Editing an antibody Fv against an Asp23/Gls24 family protein

The target was an Asp23/Gls24 family envelope stress response protein from Nocardiopsis, or possibly one domain of it. The binding site combined helical surface with neighbouring loops. Every structure and outcome here was computed by a predictive model, and none was measured.

Target sequence: MTGLGHAVARDPGGRTDIPPRVVERVAVQALREVPEAGPARSRVVRAWMSGDNVRLRLRITVRYRRSVTGVADRVRSHVRERVEWATGGRVHHVDIEIAELVR

Starting antibody: VH: QVQLQQSGAELVKPGASVKLSCKASGYTFTSHYMNWVRQRPEQGLEWIGWIRPSTGRTQYNEKFKGKATLTTDTSSSTAYMQLSRLTSEDSAVYFCARFKQGGLLDYWGQGTLVTVSA VL: DIVMTQSPATLSVTPGDRVSLSCRASQSIIKFLHWYQQKSHESPRLLIKYASQLASGIPSRFSGSGSGSDFTLSINSVEPEDVGVYYCQNSDWSAITFGAGTKLELK

Predicted starting complex, target first:
């Protein structure tokens, strides 16, 4: 079991206040706010927190006949902003998987 | 320790503008958002807006768009709020308050009284 | 636009009483609900963060509970120094909203 390094202290004002499941709920809410994007059917979001750093993985849908890259960029940008606002940390990485194109 | 020192009381005429200041000390100014809150006489707290000093990004309560303008000077660790086109309805105490995360206003300035009268 | 409704508007108490102050959001919110105390002629002070976590330096007689849209601040044995106005605050990155406050006063 190598590479399991999630036990990292955040700055004193933030870490004990927001568990990963709340971060995931913030991220899902932020995803629903992006036009032409939506949550996938399952495994929509996962968050990892290490010190001040947050990493996100999202599985999303994109409306048919839209730029997948453009929608994904807007999702990444908006979700990062909302999660950084909520946690006081830095979102270094938002991995986006396009699970489905929808009408 | 953390301190937010606000500028002194203002007495101004209707139609004028005023610029209030909030000087931060005891922490890294750019690590926190700065908020402004209004409290009119015998009334509750009204959020005006926040600014992220590291980026200059702002968010305003719809009521205060066009009324309040938030800026910062990171070299002096000071946040500013300009209030324009003042009326008697703007007479109030104005607080600055910081948060790092989740809108949690953990430290507040002492408040600045603004009185608008003819 | 989330409305925060606090009740009662005023609560008259005797030292030692157990009291509860209500805060209701007009729609379900995540736990970004905070409580503040404002004493006469002072700035607000943070009491409870994230619905239920006691802020640093706050006496243990204060507690918070709730999630979703219904939240409660409790004082299990009121002290004379607890007189003041108590505000709940919902926060969202696009808007921060305060309740109208509950005034706690001695009989």
């Amino acid at each position: 079991m190598t590479g399991l390094g999630h036990a990292v202290a955040r700055d004193p004002g933030g870490r004990t206040d927001i568990p990963p499941r709340v971060v995931e709920r913030v991220a899902v809410q932020a995803l629903r706010e992006v036009p032409e994007a939506g949550p996938a059917r399952s495994r929509v979001v996962r968050a990892w927190m290490s010190g001040d750093n947050v990493r996100l993985r999202l599985r999303i849908t994109v409306r048919y006949r839209r730029s997948v890259t453009g929608v994904a960029d807007r999702v990444r940008s908006h979700v990062r902003e909302r999660v950084e606002w909520a946690t006081g940390g830095r979102v270094h990485h938002v991995d986006i998987e396009i699970a489905e194109l929808v009408r | 320790q953390v301190q937010l020192q606000q500028s002194g009381a203002e007495l101004v005429k209707p139609g004028a503008s005023v610029k209030l200041s909030c000087k931060a000390s005891g922490y890294t100014f750019t690590s926190h958002y700065m908020n402004w809150v209004r409290q009119r006489p015998e009334q509750g707290l009204e959020w005006i807006g926040w600014i992220r000093p590291s980026t200059g990004r702002t968010q305003y309560n719809e009521k205060f768009k066009g009324k309040a303008t938030l800026t910062t000077d990171t070299s002096s660790s000071t946040a500013y709020m300009q209030l324009s086109r003042l009326t008697s309805e703007d007479s109030a105490v104005y607080f600055c308050a910081r948060f790092k995360q989740g809108g949690l206003l953990d430290y507040w300035g002492q408040g600045t009284l603004v009185t608008v009268s003819a | 636009d989330i409305v925060m409704t606090q009740s009662p508007a005023t609560l008259s108490v005797t030292p030692g009483d157990r009291v509860s102050l209500s805060c209701r959001a007009s729609q379900s919110i995540i736990k970004f609900l905070h409580w503040y105390q404002q004493k006469s002629h002072e700035s607000p002070r943070l009491l409870i963060k994230y619905a239920s976590q006691l802020a640093s330096g706050i006496p243990s007689r204060f507690s918070g509970s709730g999630s979703g849209s219904d939240f409660t601040l409790s004082i299990n044995s009121v002290e004379p120094e607890d007189v003041g106005v108590y505000y709940c605050q919902n926060s969202d990155w696009s808007a921060i909203t305060f309740g109208a406050g509950t005034k706690l006063e001695l009989k």

Numbering runs sequentially along each chain. Antibody residues are marked VH or VL, and unmarked residues belong to the target.

At the start, VH Tyr33, VH Trp50, VH Phe99, VL Ser91 and VL Trp93 surrounded the target's Trp85, while salt bridges reached Asp17, Glu81, Arg82 and Glu84. Each design was made from, and compared with, the best so far, called the incumbent.

The edit VH Arg57→His, in CDR-H2, was predicted to be helpful. A salt bridge to Glu81 became a hydrogen bond, and VL Phe32 gained packing on Trp85. A shorter, less flexible polar partner may have suited Glu81, even without a full charge. This design became the incumbent.

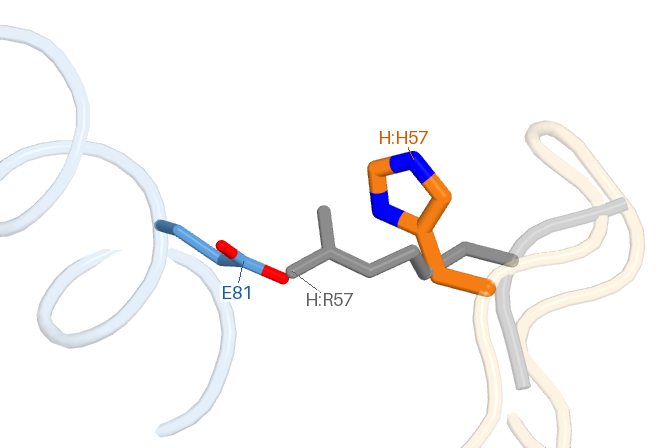
VH Arg57→His beside Glu81, with the old side chain gray, the new one orange and target residues blue. Here and below, any dashes link polar atoms that lie close in one sampled model; only those that persist from model to model count as bonds in the text.

VH Gln101→Trp + VH Gly102→Asp, in CDR-H3, was predicted to be very harmful. Glutamine had rested on Thr87, and the glycine backbone had hydrogen-bonded to the backbones of Trp85 and Ala86. The model could no longer place the antibody reliably. Added bulk or a carboxylate near backbone carbonyls could have been responsible.

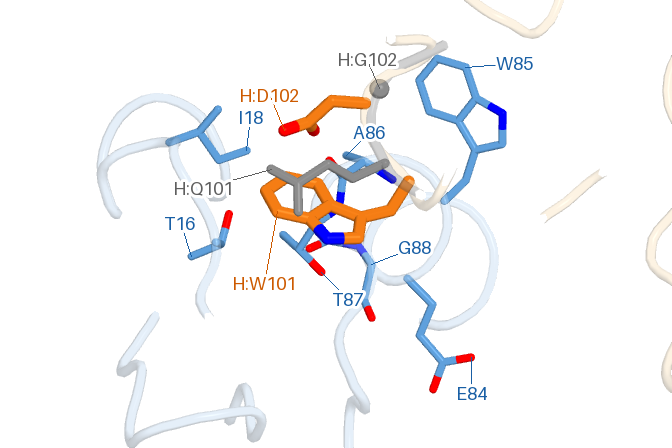
VH Gln101→Trp + VH Gly102→Asp overlaid on the earlier pose, near Ile18, Trp85, Ala86 and Thr87.

At the same positions, VH Gln101→Phe + VH Gly102→Val was also predicted to be very harmful. No dependable pose emerged, so charge was not needed to disrupt this loop. Both designs put an aromatic ring at VH 101, although valine's branching close to the backbone might also have mattered.

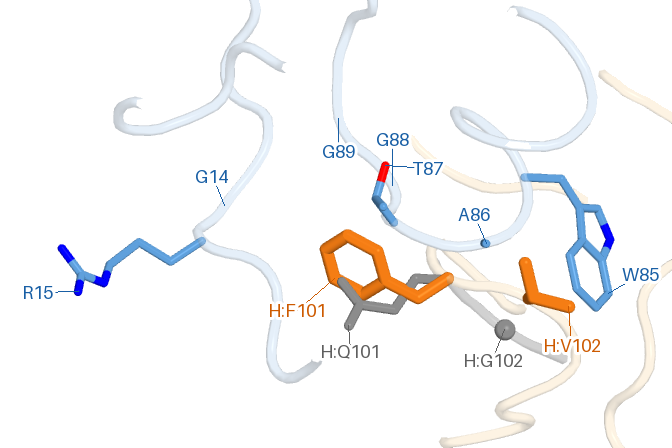
VH Gln101→Phe + VH Gly102→Val overlaid on the earlier pose, near Trp85, Ala86 and Thr87.

One residue along, VH Gly103→Trp was predicted to do great harm. Glycine had only grazed Trp85, and with tryptophan the binding pose became uncertain. The loop probably lacked room for an indole, or needed glycine's backbone freedom.

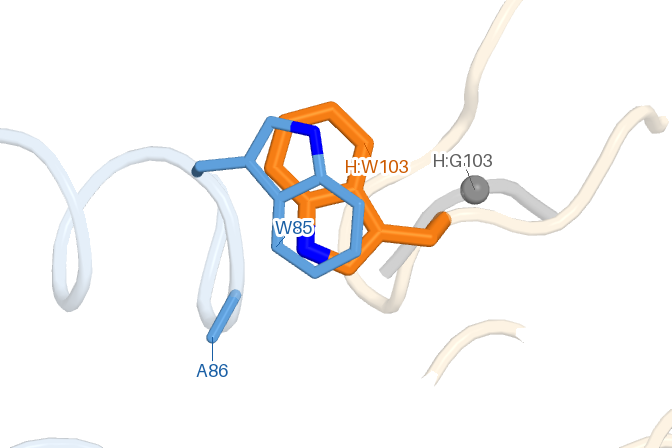
VH Gly103→Trp overlaid on the earlier pose, beside Trp85 and Ala86.

For VH Tyr33→Val + VH Phe99→Tyr, the prediction was strongly harmful. Both original rings, from CDR-H1 and CDR-H3, had lain against Trp85, and the new design found no convincing placement. Shrinking one and adding a hydroxyl to the other plausibly spoiled the aromatic pocket.

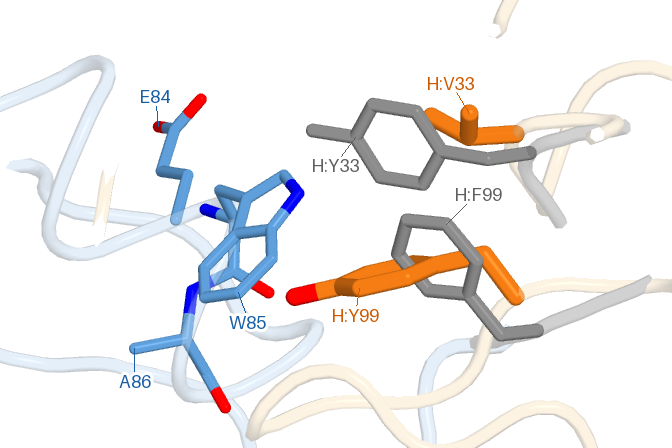
VH Tyr33→Val + VH Phe99→Tyr overlaid on the earlier pose, near Glu84, Trp85 and Ala86.

VH Gly102→Leu + VL Lys31→Leu was predicted to be helpful. VH Leu102 packed against Ile18 and kept the backbone bond to Ala86, though not that to Trp85. In CDR-L1, VL Leu31 reached Trp85, whereas lysine had made no lasting contact. The pose shifted: VH Gln101 bonded to the Thr87 backbone, VL Ile30 gained a backbone hydrogen bond to Arg25 and packing on Gln29, and VL Phe32 left Ile18, Val26 and Trp85. Both leucines covered nonpolar surface, so either may have contributed. The pair joined VH His57 in the incumbent.

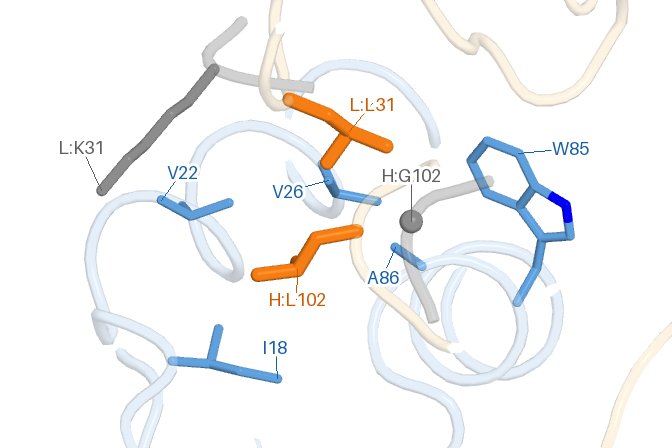
VH Gly102→Leu + VL Lys31→Leu near Ile18, Trp85 and Ala86, with the old binder overlaid on the new pose.

The model rated VH Tyr33→Arg + VL Asp92→Ser as very harmful and gave it no trustworthy pose. VL Asp92, in CDR-L3, had by then only brushed Trp85, so losing the tyrosine's packing on that residue seemed the likelier cause.

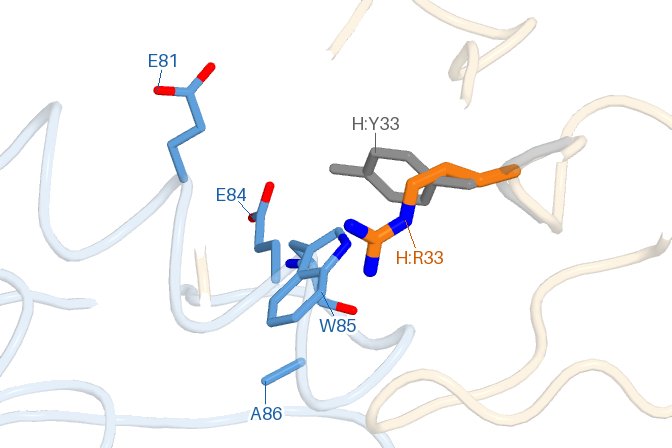
VH Tyr33→Arg overlaid on the earlier pose, near Glu81, Glu84 and Trp85.

VH Gln101→Leu + VL Trp93→Phe was predicted to be severely harmful. In a shifted pose, phenylalanine retained tryptophan's contacts with Glu81, Arg82 and Trp85. Leucine touched Ile18 and Thr87 but lost glutamine's packing on Arg15 and its hydrogen bond to the Thr87 backbone. That bond, which a hydrocarbon side chain cannot make, may have been the important loss.

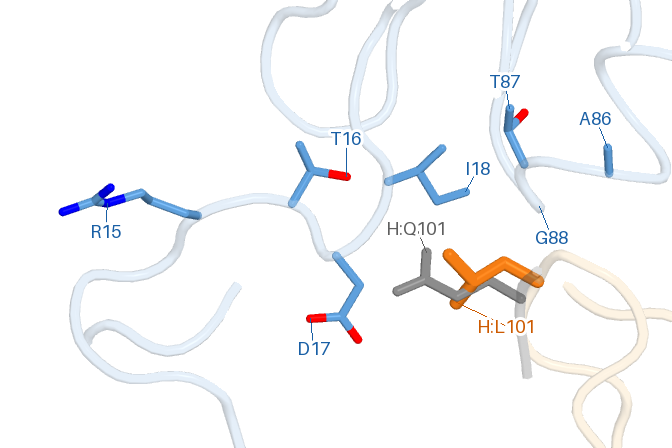
VH Gln101→Leu among Arg15, Ile18 and Thr87.

VH Leu102→Gly + VL Ile30→Leu carried a prediction of great harm. Glycine gave up Ile18 and moved its backbone bond from Ala86 to Trp85. VL Leu30 touched Val22 and Arg25, without isoleucine's backbone hydrogen bond or Gln29 contact. As the pose shifted, VL Phe32 and VL Tyr50 returned to Ile18, but VH Gln101 lost its Thr87 bond and VL Leu31 left Trp85. The leucine pair's gains appeared largely undone.

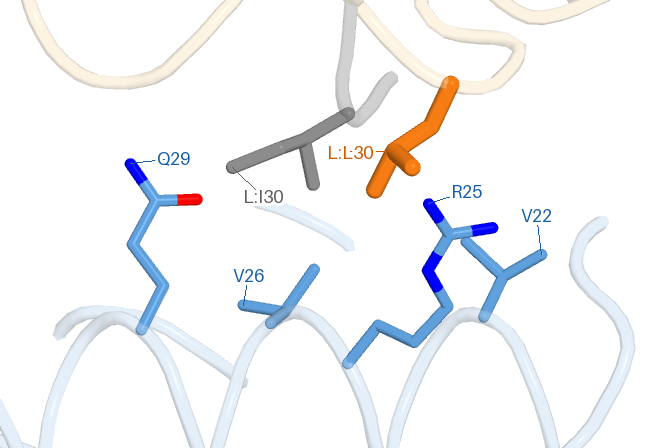
VL Ile30→Leu near Val22, Arg25, Val26 and Gln29.

VL Ile30→Gln + VL Tyr50→Thr was predicted to be harmless, with no clear gain. Glutamine lost Gln29 but kept both the packing and the backbone hydrogen bond to Arg25. Neither residue at VL 50, in CDR-L2, touched the target consistently. A shift brought CDR-H3 against Thr16 and Gly88, perhaps compensating. The incumbent stayed.

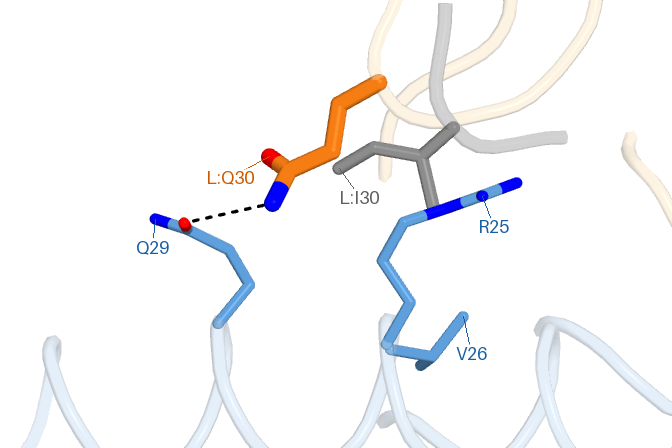
VL Ile30→Gln beside Arg25, Val26 and Gln29.

VH Tyr33→Val + VL Asp92→Tyr was expected to be very harmful. The antibody adopted a different pose, in which VL Tyr92 packed on Gln29 and made a backbone hydrogen bond to Trp85. Valine lost the Trp85 contact of VH Tyr33, and the new interactions apparently could not replace it.

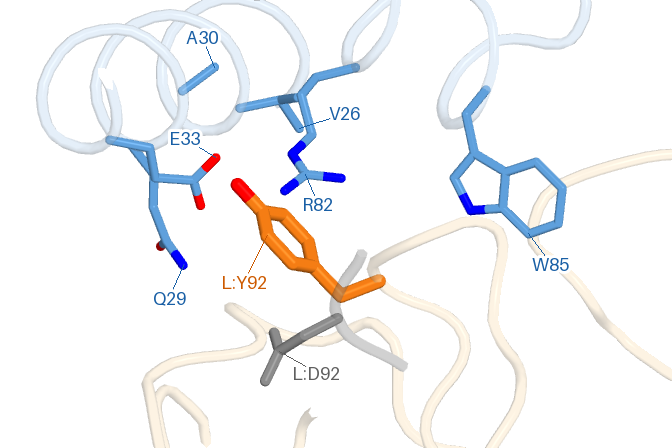
VL Asp92→Tyr near Gln29, Arg82 and Trp85.

The isomer swaps VL Ile30→Leu + VL Leu31→Ile were predicted to be harmful. The pose moved, VL Leu30 kept only packing on Arg25, and VL Ile31 no longer reached Trp85. Since hydrophobicity hardly changed, side-chain shape probably mattered.

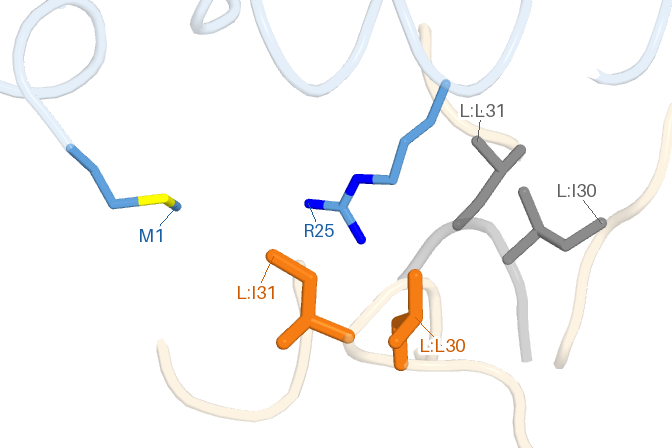
VL Ile30→Leu + VL Leu31→Ile with Met1 and Arg25, the old binder overlaid on the new pose.

For VH Tyr107→Asn + VL Phe32→Asn, the prediction was harmful. VH 107, in CDR-H3, had no regular target contact before or after, while VL Asn32 lost phenylalanine's packing on Val22. In the shifted pose, VL Ile30 lost its Arg25 bond and Gln29 contact, and VL Leu31 left Trp85. The phenyl ring may have braced CDR-L1.

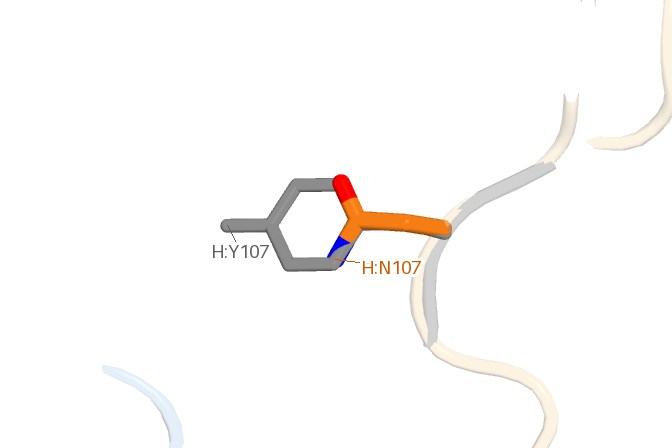
VH Tyr107→Asn, with the old binder overlaid on the new pose and no target residue close enough to draw.

VL Tyr50→Trp alone was predicted to be highly harmful. Tyrosine had made no persistent contact, yet tryptophan left the pose unresolved. The contacts did not explain this, though crowding was possible, since the smaller threonine had been tolerated.

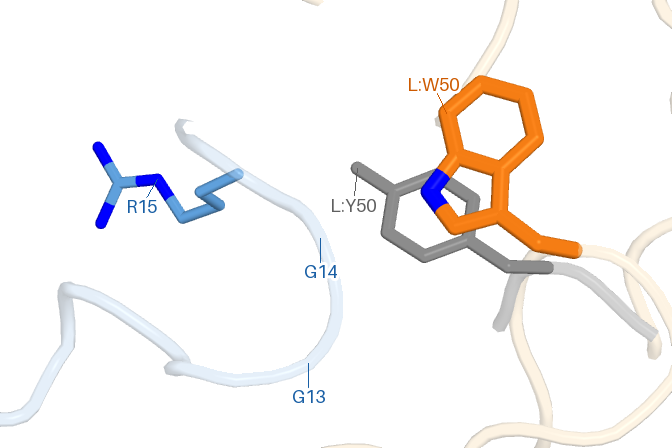
VL Tyr50→Trp overlaid on the earlier pose, near Gly13, Gly14 and Arg15.

VH Ser31→Arg + VL Trp93→Phe was predicted to be helpful. Where serine had made no stable contact from CDR-H1, arginine formed a salt bridge with Asp52, despite lying near the positive Arg15. The pose shifted, and phenylalanine again preserved packing on Glu81, Arg82 and Trp85. The salt bridge was a plausible source of the gain, though it was never tested alone. Both edits were kept.

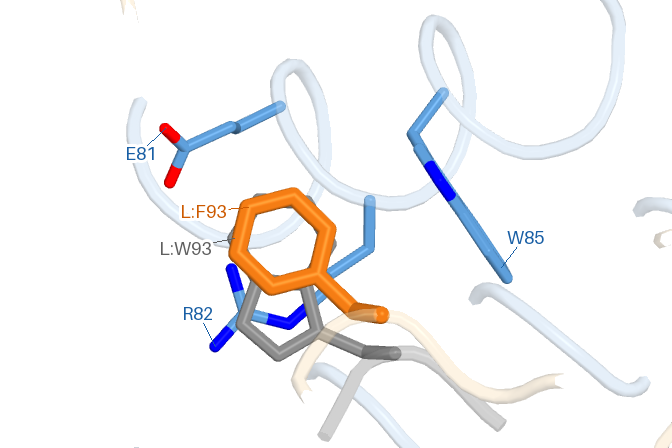
VL Trp93→Phe against Glu81, Arg82 and Trp85.

This design was the best overall, carrying VH Ser31→Arg + VH Arg57→His + VH Gly102→Leu + VL Lys31→Leu + VL Trp93→Phe. Its predicted binding was far better than at the start, with moderate confidence in the interface.

Final antibody: VH: QVQLQQSGAELVKPGASVKLSCKASGYTFTRHYMNWVRQRPEQGLEWIGWIRPSTGHTQYNEKFKGKATLTTDTSSSTAYMQLSRLTSEDSAVYFCARFKQLGLLDYWGQGTLVTVSA VL: DIVMTQSPATLSVTPGDRVSLSCRASQSIILFLHWYQQKSHESPRLLIKYASQLASGIPSRFSGSGSGSDFTLSINSVEPEDVGVYYCQNSDFSAITFGAGTKLELK

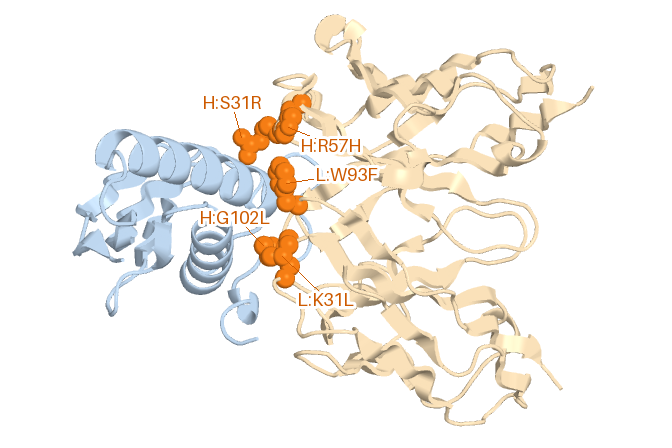
The final complex, with the target pale blue, the binder pale orange and changed side chains as orange spheres.

The predictions favored enclosing Trp85 with aromatic rings at VH 33, VH 50, VH 99 and VL 93, supported by VL Leu31. In CDR-H3, they favored VH Gln101 for hydrogen bonding to the target backbone, VH Leu102 against Ile18, and glycine at VH 103. In CDR-L1, isoleucine or glutamine at VL 30 held Arg25, and VL Phe32 covered Val22. Around this core, VH Arg31, VH Arg52 and VH Lys100 paired with Asp52, Glu84 and Asp11, respectively.

They disfavored tryptophan at VH 103 or VL 50. They also went against designs that replaced VH Tyr33, made VH 101 hydrophobic or put leucine at VL 30, although those edits always came paired with another.